# Reading a nanobody interface with a maltose PTS component

The starting design is a nanobody (VHH) modelled against the PTS system maltose-specific EIICB component from Actinomycetaceae. It meets the target with all three CDR loops and part of its framework.

Target sequence, possibly a single domain of the protein: METASLLLQSLGGTSNIQDIEPCMLRIRIEVKSPEKVDDTGLRLPEVLAVVRSGHVIQLVLGAGAGKIALQMLHLCLPHGVSAGTQRSVSHALL

Starting nanobody: EVQLLESGGGEVQPGGSLRLSCAASGFNFRVSLMHWYRQAPGKQREWVSTILDEEYIDYASSVKGRFTISRDNAKNTLYLQMSSLRAEDTAVYYCAKARFLHVESMGLYYWGQGTLVTVKP

Computed backbone of the complex, before any changes:
Amino acid sequence: METASLLLQSLGGTSNIQDIEPCMLRIRIEVKSPEKVDDTGLRLPEVLAVVRSGHVIQLVLGAGAGKIALQMLHLCLPHGVSAGTQRSVSHALL
Amino acid sequence: EVQLLESGGGEVQPGGSLRLSCAASGFNFRVSLMHWYRQAPGKQREWVSTILDEEYIDYASSVKGRFTISRDNAKNTLYLQMSSLRAEDTAVYYCAKARFLHVESMGLYYWGQGTLVTVKP
Repeated sequence: METASLLLQSLGGTSNIQDIEPCMLRIRIEVKSPEKVDDTGLRLPEVLAVVRSGHVIQLVLGAGAGKIALQMLHLCLPHGVSAGTQRSVSHALL
Repeated sequence: EVQLLESGGGEVQPGGSLRLSCAASGFNFRVSLMHWYRQAPGKQREWVSTILDEEYIDYASSVKGRFTISRDNAKNTLYLQMSSLRAEDTAVYYCAKARFLHVESMGLYYWGQGTLVTVKP
């Protein structure tokens, strides 16, 4: 989805995302580097408000928040053959 | 608090089937990437399968075609349907969730207590 992709770009790209969690009408995003976040880019027509505190950004989107959060998660996860490779790295015992 | 509670383990003959369940609470299950892992005696814990939704499911090569991961978001429950079981599938099976989206260390996962699956030789 175009909205999910544009939000991720403004949040500093998929590599900058540590967590995405929808709650009611909001999406809570935790980022690695808050300085990479483009506040102007986050103000899409669907985004009613942006609240920032440290590494946490909350986007108010209304009833569609859950759907957009899932779309963002799909964009952050590896695709195709890369999905299996990413799973293999996640298997490492530490 | 994140809680993961596995059940459904037991003893089965080779070629048999079992269905494992994992009851989840304390987080937004519907949008969480969920995993099954297993640990055979004397071996390292190994990845088995991962699911986000119907469009993002993956399996370890050793179980592909025999195991099916699924979830019921209304019941906050993760499942693993195991078929054509072999002696090498004997292990404690764990339900798991990473704390962060890009976690490389299993020390940053939430784990259940495990459920034992024994495939009799």

Numbering is sequential along each chain. In CDR1, N28 hydrogen-bonds to the backbone of target P22, V31 rests on that proline, and L33 meets target L77. In CDR2, L52 and D53 engage target H74, while Y56 lies against the target loop around L77 and P78. In CDR3, L101 pairs its backbone with that of target Q18 and touches target L73 and C76, while H102 hydrogen-bonds to the target backbone at T14 and I17. Binder Y37, W47, D58 and M106 reach the target's C-terminal stretch at R87 or H91.

All structures and binding outcomes here are computer predictions, not measurements. Each mutant is built on, and compared with, the best design so far, called the incumbent.

## Y56→I

Against the target, the Y56→I mutant is predicted to perform worse than the incumbent. Tyrosine covers target L77 and A83 and hydrogen-bonds to the backbone of P78. Isoleucine is shorter and has no polar group, which may explain the loss, but the mutant cannot be placed reliably enough to read its contacts.

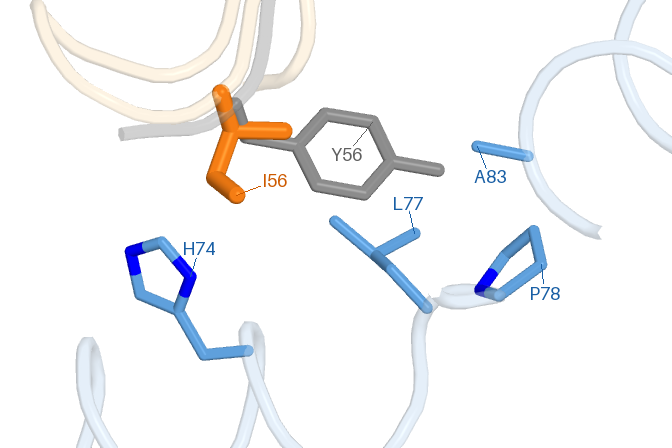
Y56→I laid onto the earlier pose near target L77, P78 and A83, with the old side chain gray, the new one orange and target residues blue. Dashes in these pictures mark polar contacts in a single prediction; a bond that most other predictions lack is treated as absent in the text.

## N28→K

The prediction for N28→K is a neutral change. Lysine gives up the hydrogen bond to target P22 and lies against target E21, whose charge complements its own. Elsewhere, binder T50 gains a hydrogen bond to target H91 as binder M106 leaves it. These exchanges may cancel, and the incumbent stays.

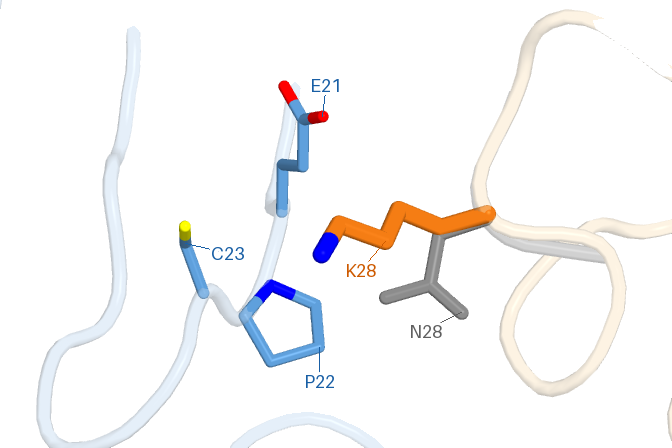
N28→K beside target E21, P22 and C23.

## Y109→W

The Y109→W mutant is classed as affinity-neutral in the model. Neither aromatic side chain holds a steady contact from this CDR3 position, so the larger ring has little to offer. The pose shifts, bringing binder L101 against target Q18 and I20 and taking binder M106 off target H91.

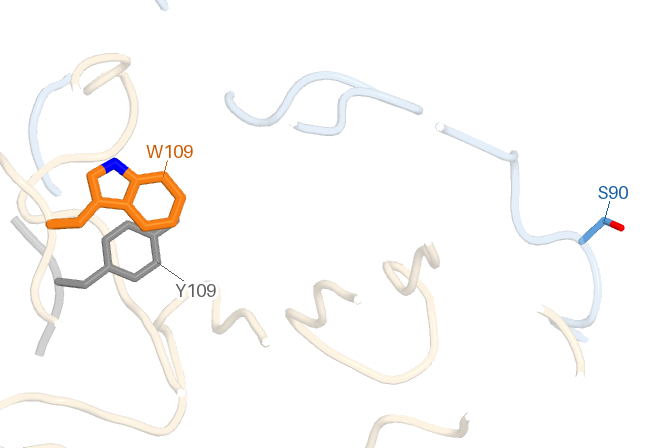
Y109→W shown with target S90.

## V31→L

V31→L is predicted to perform on par with the incumbent. Leucine keeps valine's contact with target P22 and extends to G66 and L70 on the target's helical surface, while the pose shifts and binder D58 leaves target R87. Touching more residues does not by itself make a better design.

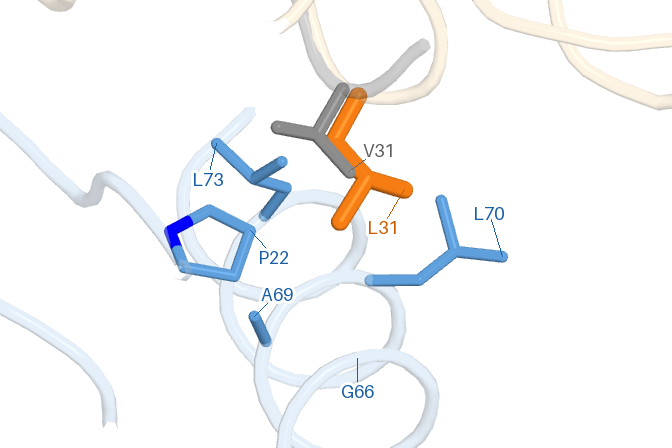
V31→L among target P22, G66 and L70.

## L101→I

For L101→I, the computed result is a neutral change. The backbone hydrogen bond with target Q18 survives, as a main-chain interaction often can. The side chain keeps target L73 but trades C76 for Q18, D19 and I20, suggesting that either aliphatic shape fits. In the shifted pose, binder D58 and M106 lose target R87 and H91, respectively.

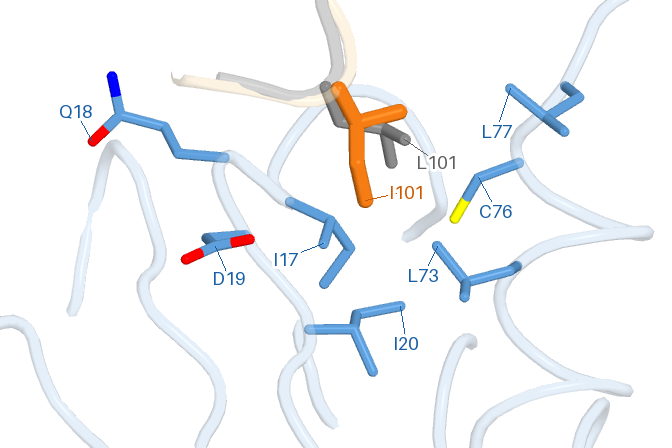
L101→I with target Q18, D19, I20, L73 and C76.

## E55→D

E55→D falls in the predicted affinity-neutral class. Both acids only graze target H74, so shortening this CDR2 side chain changes little locally. The pose moves, and binder D58 again parts from target R87 at no evident cost.

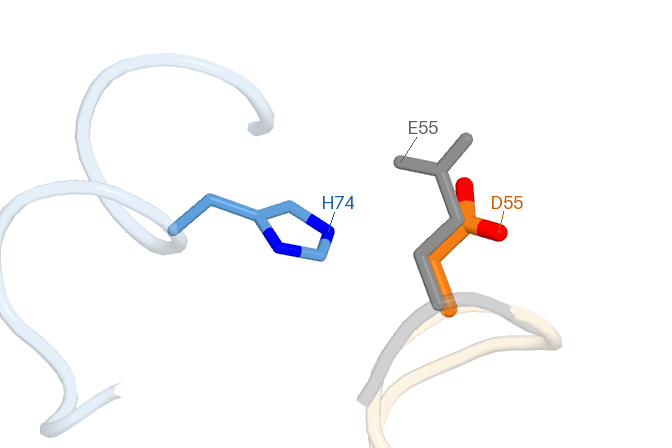
E55→D near target H74.

## M106→V

The M106→V mutant is expected to bind about as well as the incumbent. Methionine lies against target H91, whereas valine meets target A92 and L93, and binder L101 picks up target I20. One modest contact with the target's tail seems as good as another.

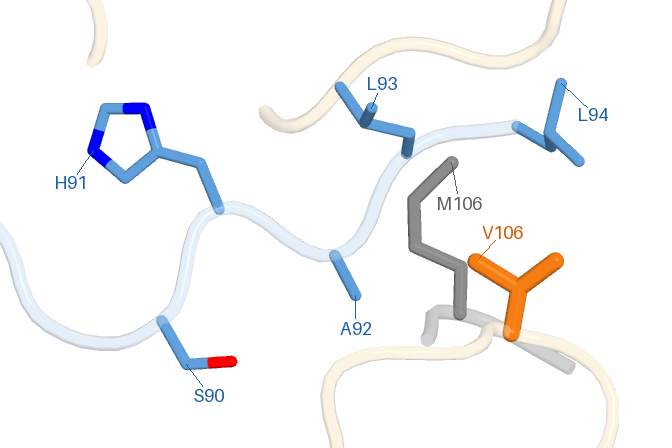
M106→V alongside target H91, A92 and L93.

## N28→Y and L52→F

Together, N28→Y and L52→F amount to a neutral change in the prediction. Y28 replaces the hydrogen bond to target P22 with packing against E21 and P22. F52 spreads beyond target H74 to L70, L73 and L77. As the pose shifts, binder L101 adds packing with target Q18, and binder D58 and M106 lose their tail contacts. One mutation could be masking the other, and the starting design remains the incumbent.

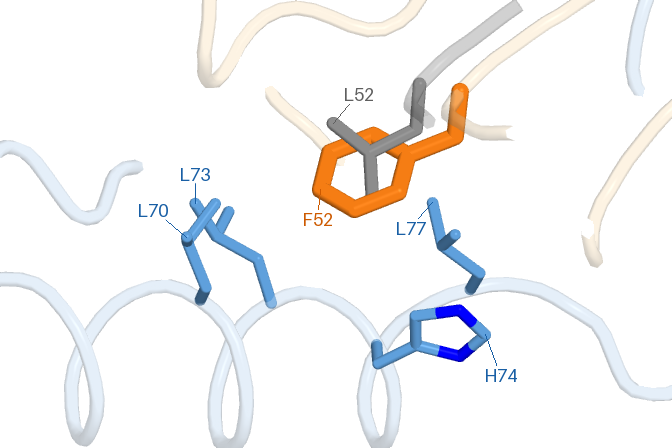
L52→F against target L70, L73, H74 and L77.

## V31→Y

The V31→Y mutant is predicted to be strongly affinity-enhancing and becomes the incumbent. Where valine touches only target P22, tyrosine spans from that strand residue to helical G66 and L70. The pose adjusts, and binder M106 leaves target H91.

Leucine reaches the same target residues without benefit, so the list of neighbours cannot explain the gain. A broad, flat ring may fill this space more closely than a branched aliphatic chain, and aromatic rings often stack well on proline.

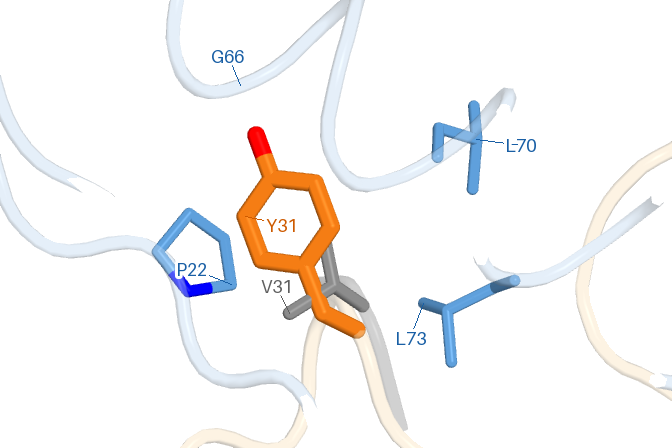
V31→Y with target P22, G66, L70 and L73.

## L52→V

Against the target, L52→V is predicted to perform far worse than the incumbent. With Y31 in place, binder L52 sits on target L70, L73 and H74, but valine retains only H74. It is probably too short to reach the two leucines, leaving a hydrophobic patch poorly covered.

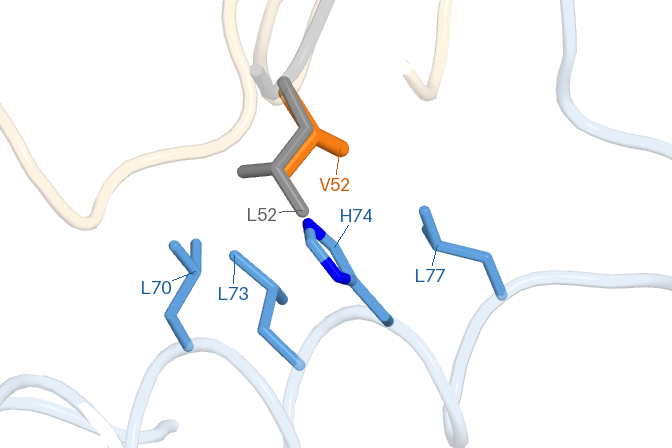
L52→V facing target L70, L73 and H74.

## Y56→I and S105→G

The computed verdict on Y56→I with S105→G is a large setback. In the incumbent, Y56 holds target L77 and the P78 backbone, while S105 merely brushes target H91 and L93. No dependable pose emerges for the mutant. Y56→I is the likelier cause, given its earlier result alone, but the deeper loss could reflect either glycine's flexibility or the changed incumbent.

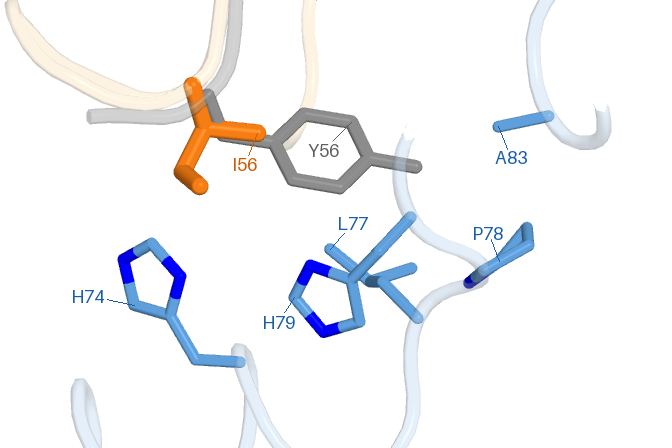
Y56→I laid onto the earlier pose beside target L77, P78 and H79.

## N28→D and G107→Q

The double mutant N28→D, G107→Q is modelled as affinity-reducing. N28 rests on target E21 and hydrogen-bonds to the P22 backbone, whereas aspartate hardly reaches either in the shifted pose. It lacks asparagine's donor group and may be repelled by the glutamate. Q107 gains only a glancing contact with target L94, where glycine has no steady partner. Neither mutation is tested alone, so the cause stays uncertain.

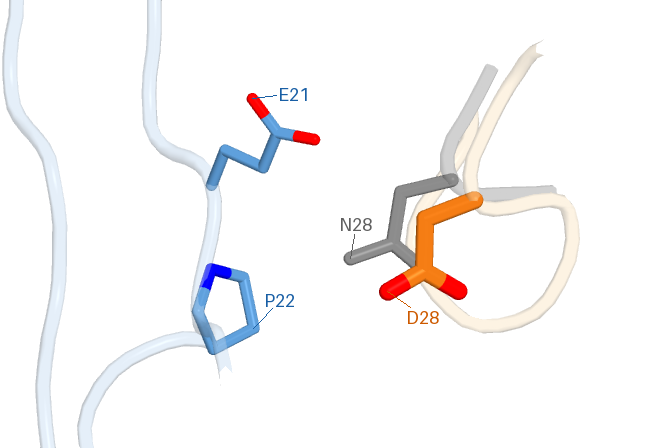
N28→D next to target E21 and P22.

## T50→P

T50→P is predicted to match the incumbent and is not carried forward. Threonine only skims target R87, proline makes no lasting contact, and binder L101 gains target I17. Proline restricts the backbone and removes its amide hydrogen, but this position appears to tolerate that.

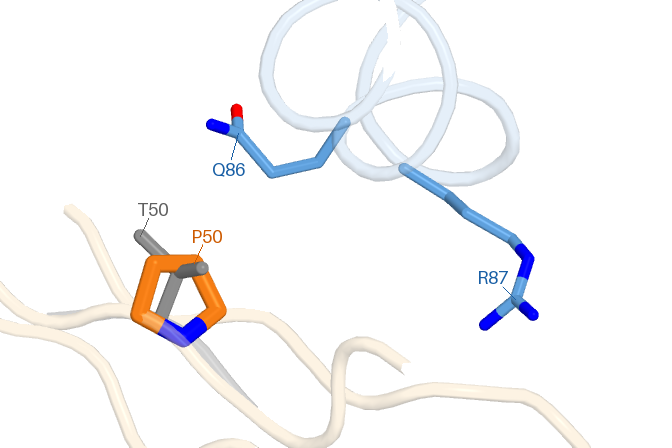
T50→P shown with target Q86 and R87.

## H35→W and Y56→R

Combining H35→W with Y56→R gives a predicted setback. Neither side chain at binder position 35 steadily touches the target. R56 keeps tyrosine's contacts with target L77 and P78, adding a hydrogen bond to the L77 backbone and packing against H79 in a shifted pose. These contacts do not explain the loss. Ordering a flexible arginine may be costly, or tryptophan may crowd the nanobody itself.

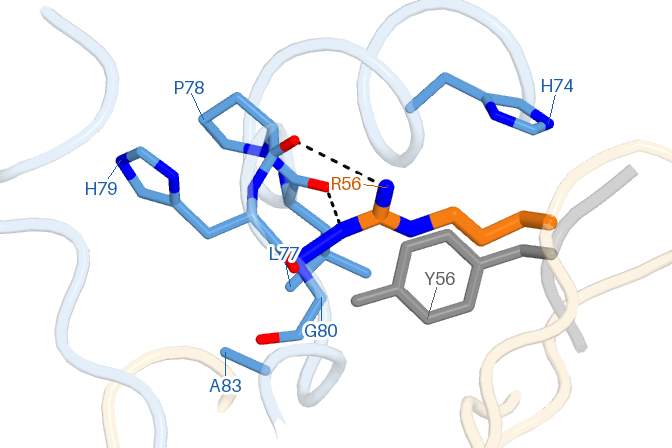
Y56→R along target L77, P78 and H79.

## Y31→P

Y31→P is classed as strongly affinity-reducing in the model. It removes the ring that spans target P22, G66 and L70, and the mutant has no trustworthy placement. Proline probably cannot bridge that distance and may also distort CDR1.

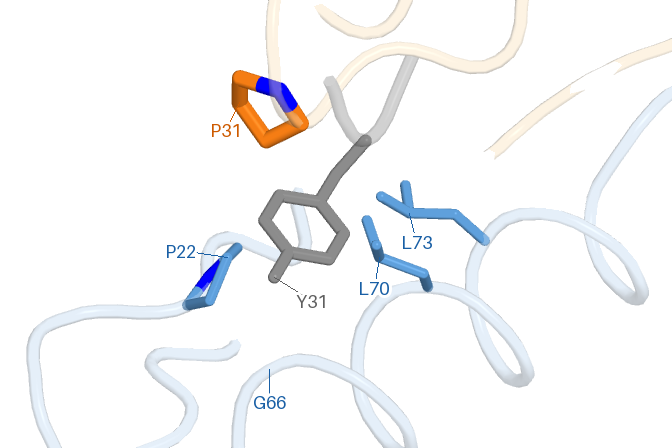
Y31→P laid onto the earlier pose near target P22, G66 and L70.

## Y56→L

The Y56→L mutant is expected to bind less well than the incumbent. Leucine keeps target L77 and adds H74, but cannot make tyrosine's hydrogen bond to the P78 backbone. The pose shifts, and binder L101 gains target D19. Taken with isoleucine, this suggests that hydrophobic bulk alone is insufficient here.

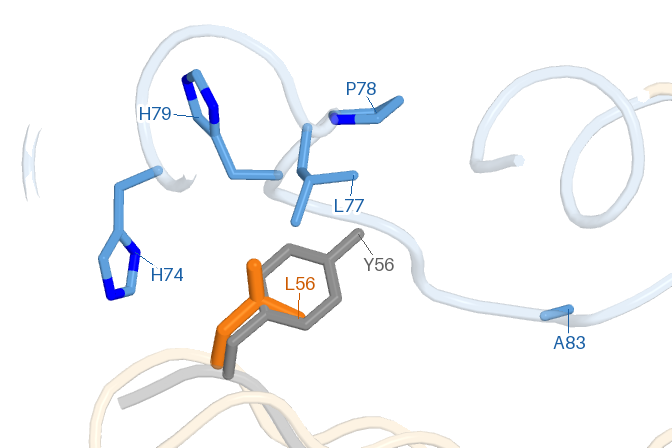
Y56→L beside target H74, L77 and P78.

## F100→Y

The prediction for F100→Y is an improvement, making this mutant the incumbent. Both rings lie against target Q18, although the pose shifts. The added hydroxyl may suit this polar strand surface, but no new hydrogen bond appears, so the contacts leave the gain unexplained.

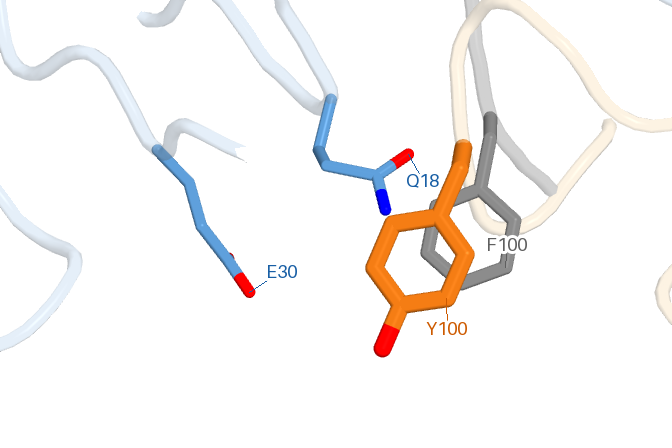
F100→Y with target Q18 and E30.

## L52→M

L52→M is computed to be affinity-reducing. Methionine keeps target L73 and reaches L77 but loses L70 and H74, while binder Y31 gains target L73 in the altered pose. Both side chains are hydrophobic, so shape probably matters: a slender, flexible chain may cover this helix less well than branched leucine.

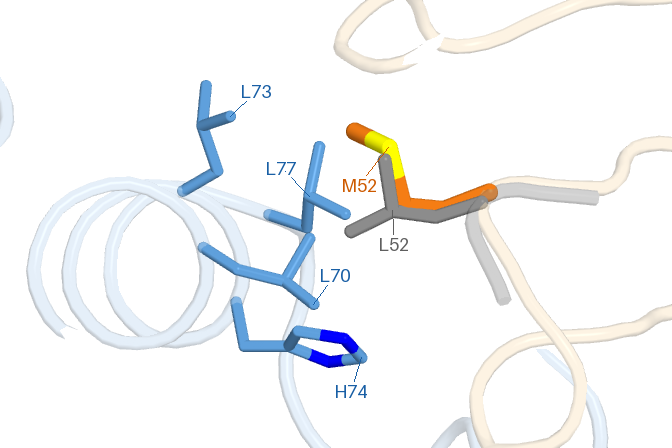
L52→M among target L70, L73, H74 and L77.

## L33→P and D58→N

Against the target, the mutant with L33→P and D58→N is predicted to outperform the incumbent, and it takes over. P33 retains leucine's contact with target L77. Binder position 58 stays marginal, brushing target G80 and A83 instead of G84 and Q86. The pose shifts, and binder H102 gains target C76. Proline might steady CDR1, or removing a charge might help, but neither mutation can be credited separately.

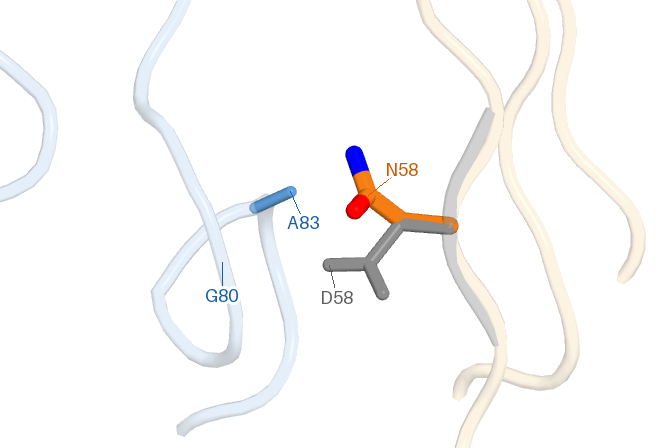
D58→N near target G80 and A83, with the old binder laid onto the new pose.

## The design with V31→Y, L33→P, D58→N and F100→Y

These four mutations give the best design of the series. It is predicted to bind far better than the start, with moderate confidence in the modelled interface.

Final nanobody: EVQLLESGGGEVQPGGSLRLSCAASGFNFRYSPMHWYRQAPGKQREWVSTILDEEYINYASSVKGRFTISRDNAKNTLYLQMSSLRAEDTAVYYCAKARYLHVESMGLYYWGQGTLVTVKP

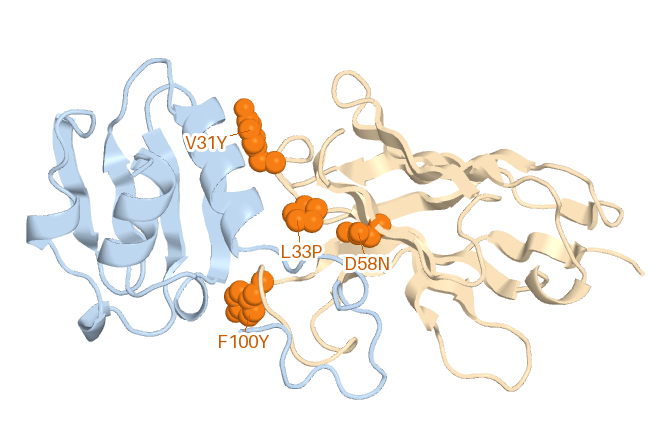
The whole final complex, with the target pale blue, the binder pale orange and side chains that differ from the start as orange spheres.

## What this target wants from a binder

The predictions favor a binder that covers the target's helical patch at L70, L73 and H74 while holding the neighbouring strand and loop. At binder position 31 they favor tyrosine, spanning target P22, G66 and L70, over valine, leucine or proline. At binder position 52 they favor leucine over valine or methionine, with phenylalanine unresolved because it appears only in an early double mutant. Beside it, binder D53 hydrogen-bonds to target H74.

On the loop side, the preferred residue at binder position 56 is tyrosine, which both packs against target L77 and hydrogen-bonds to the P78 backbone. Binder P33 and N58 are supported only as a pair. On the strand side, binder Y100 rests on target Q18, aliphatic L101 pairs backbones with that same residue, and H102 reaches target T14 and C76. Binder N28 holds the backbone of target P22, though lysine serves about as well in the starting design.

The predictions argue against removing the ring at binder position 31 or 56, shortening position 52 and, more tentatively, placing an acid near target E21. They offer little reward for adjusting contacts with target R87 and H91, which come and go without tracking the outcome.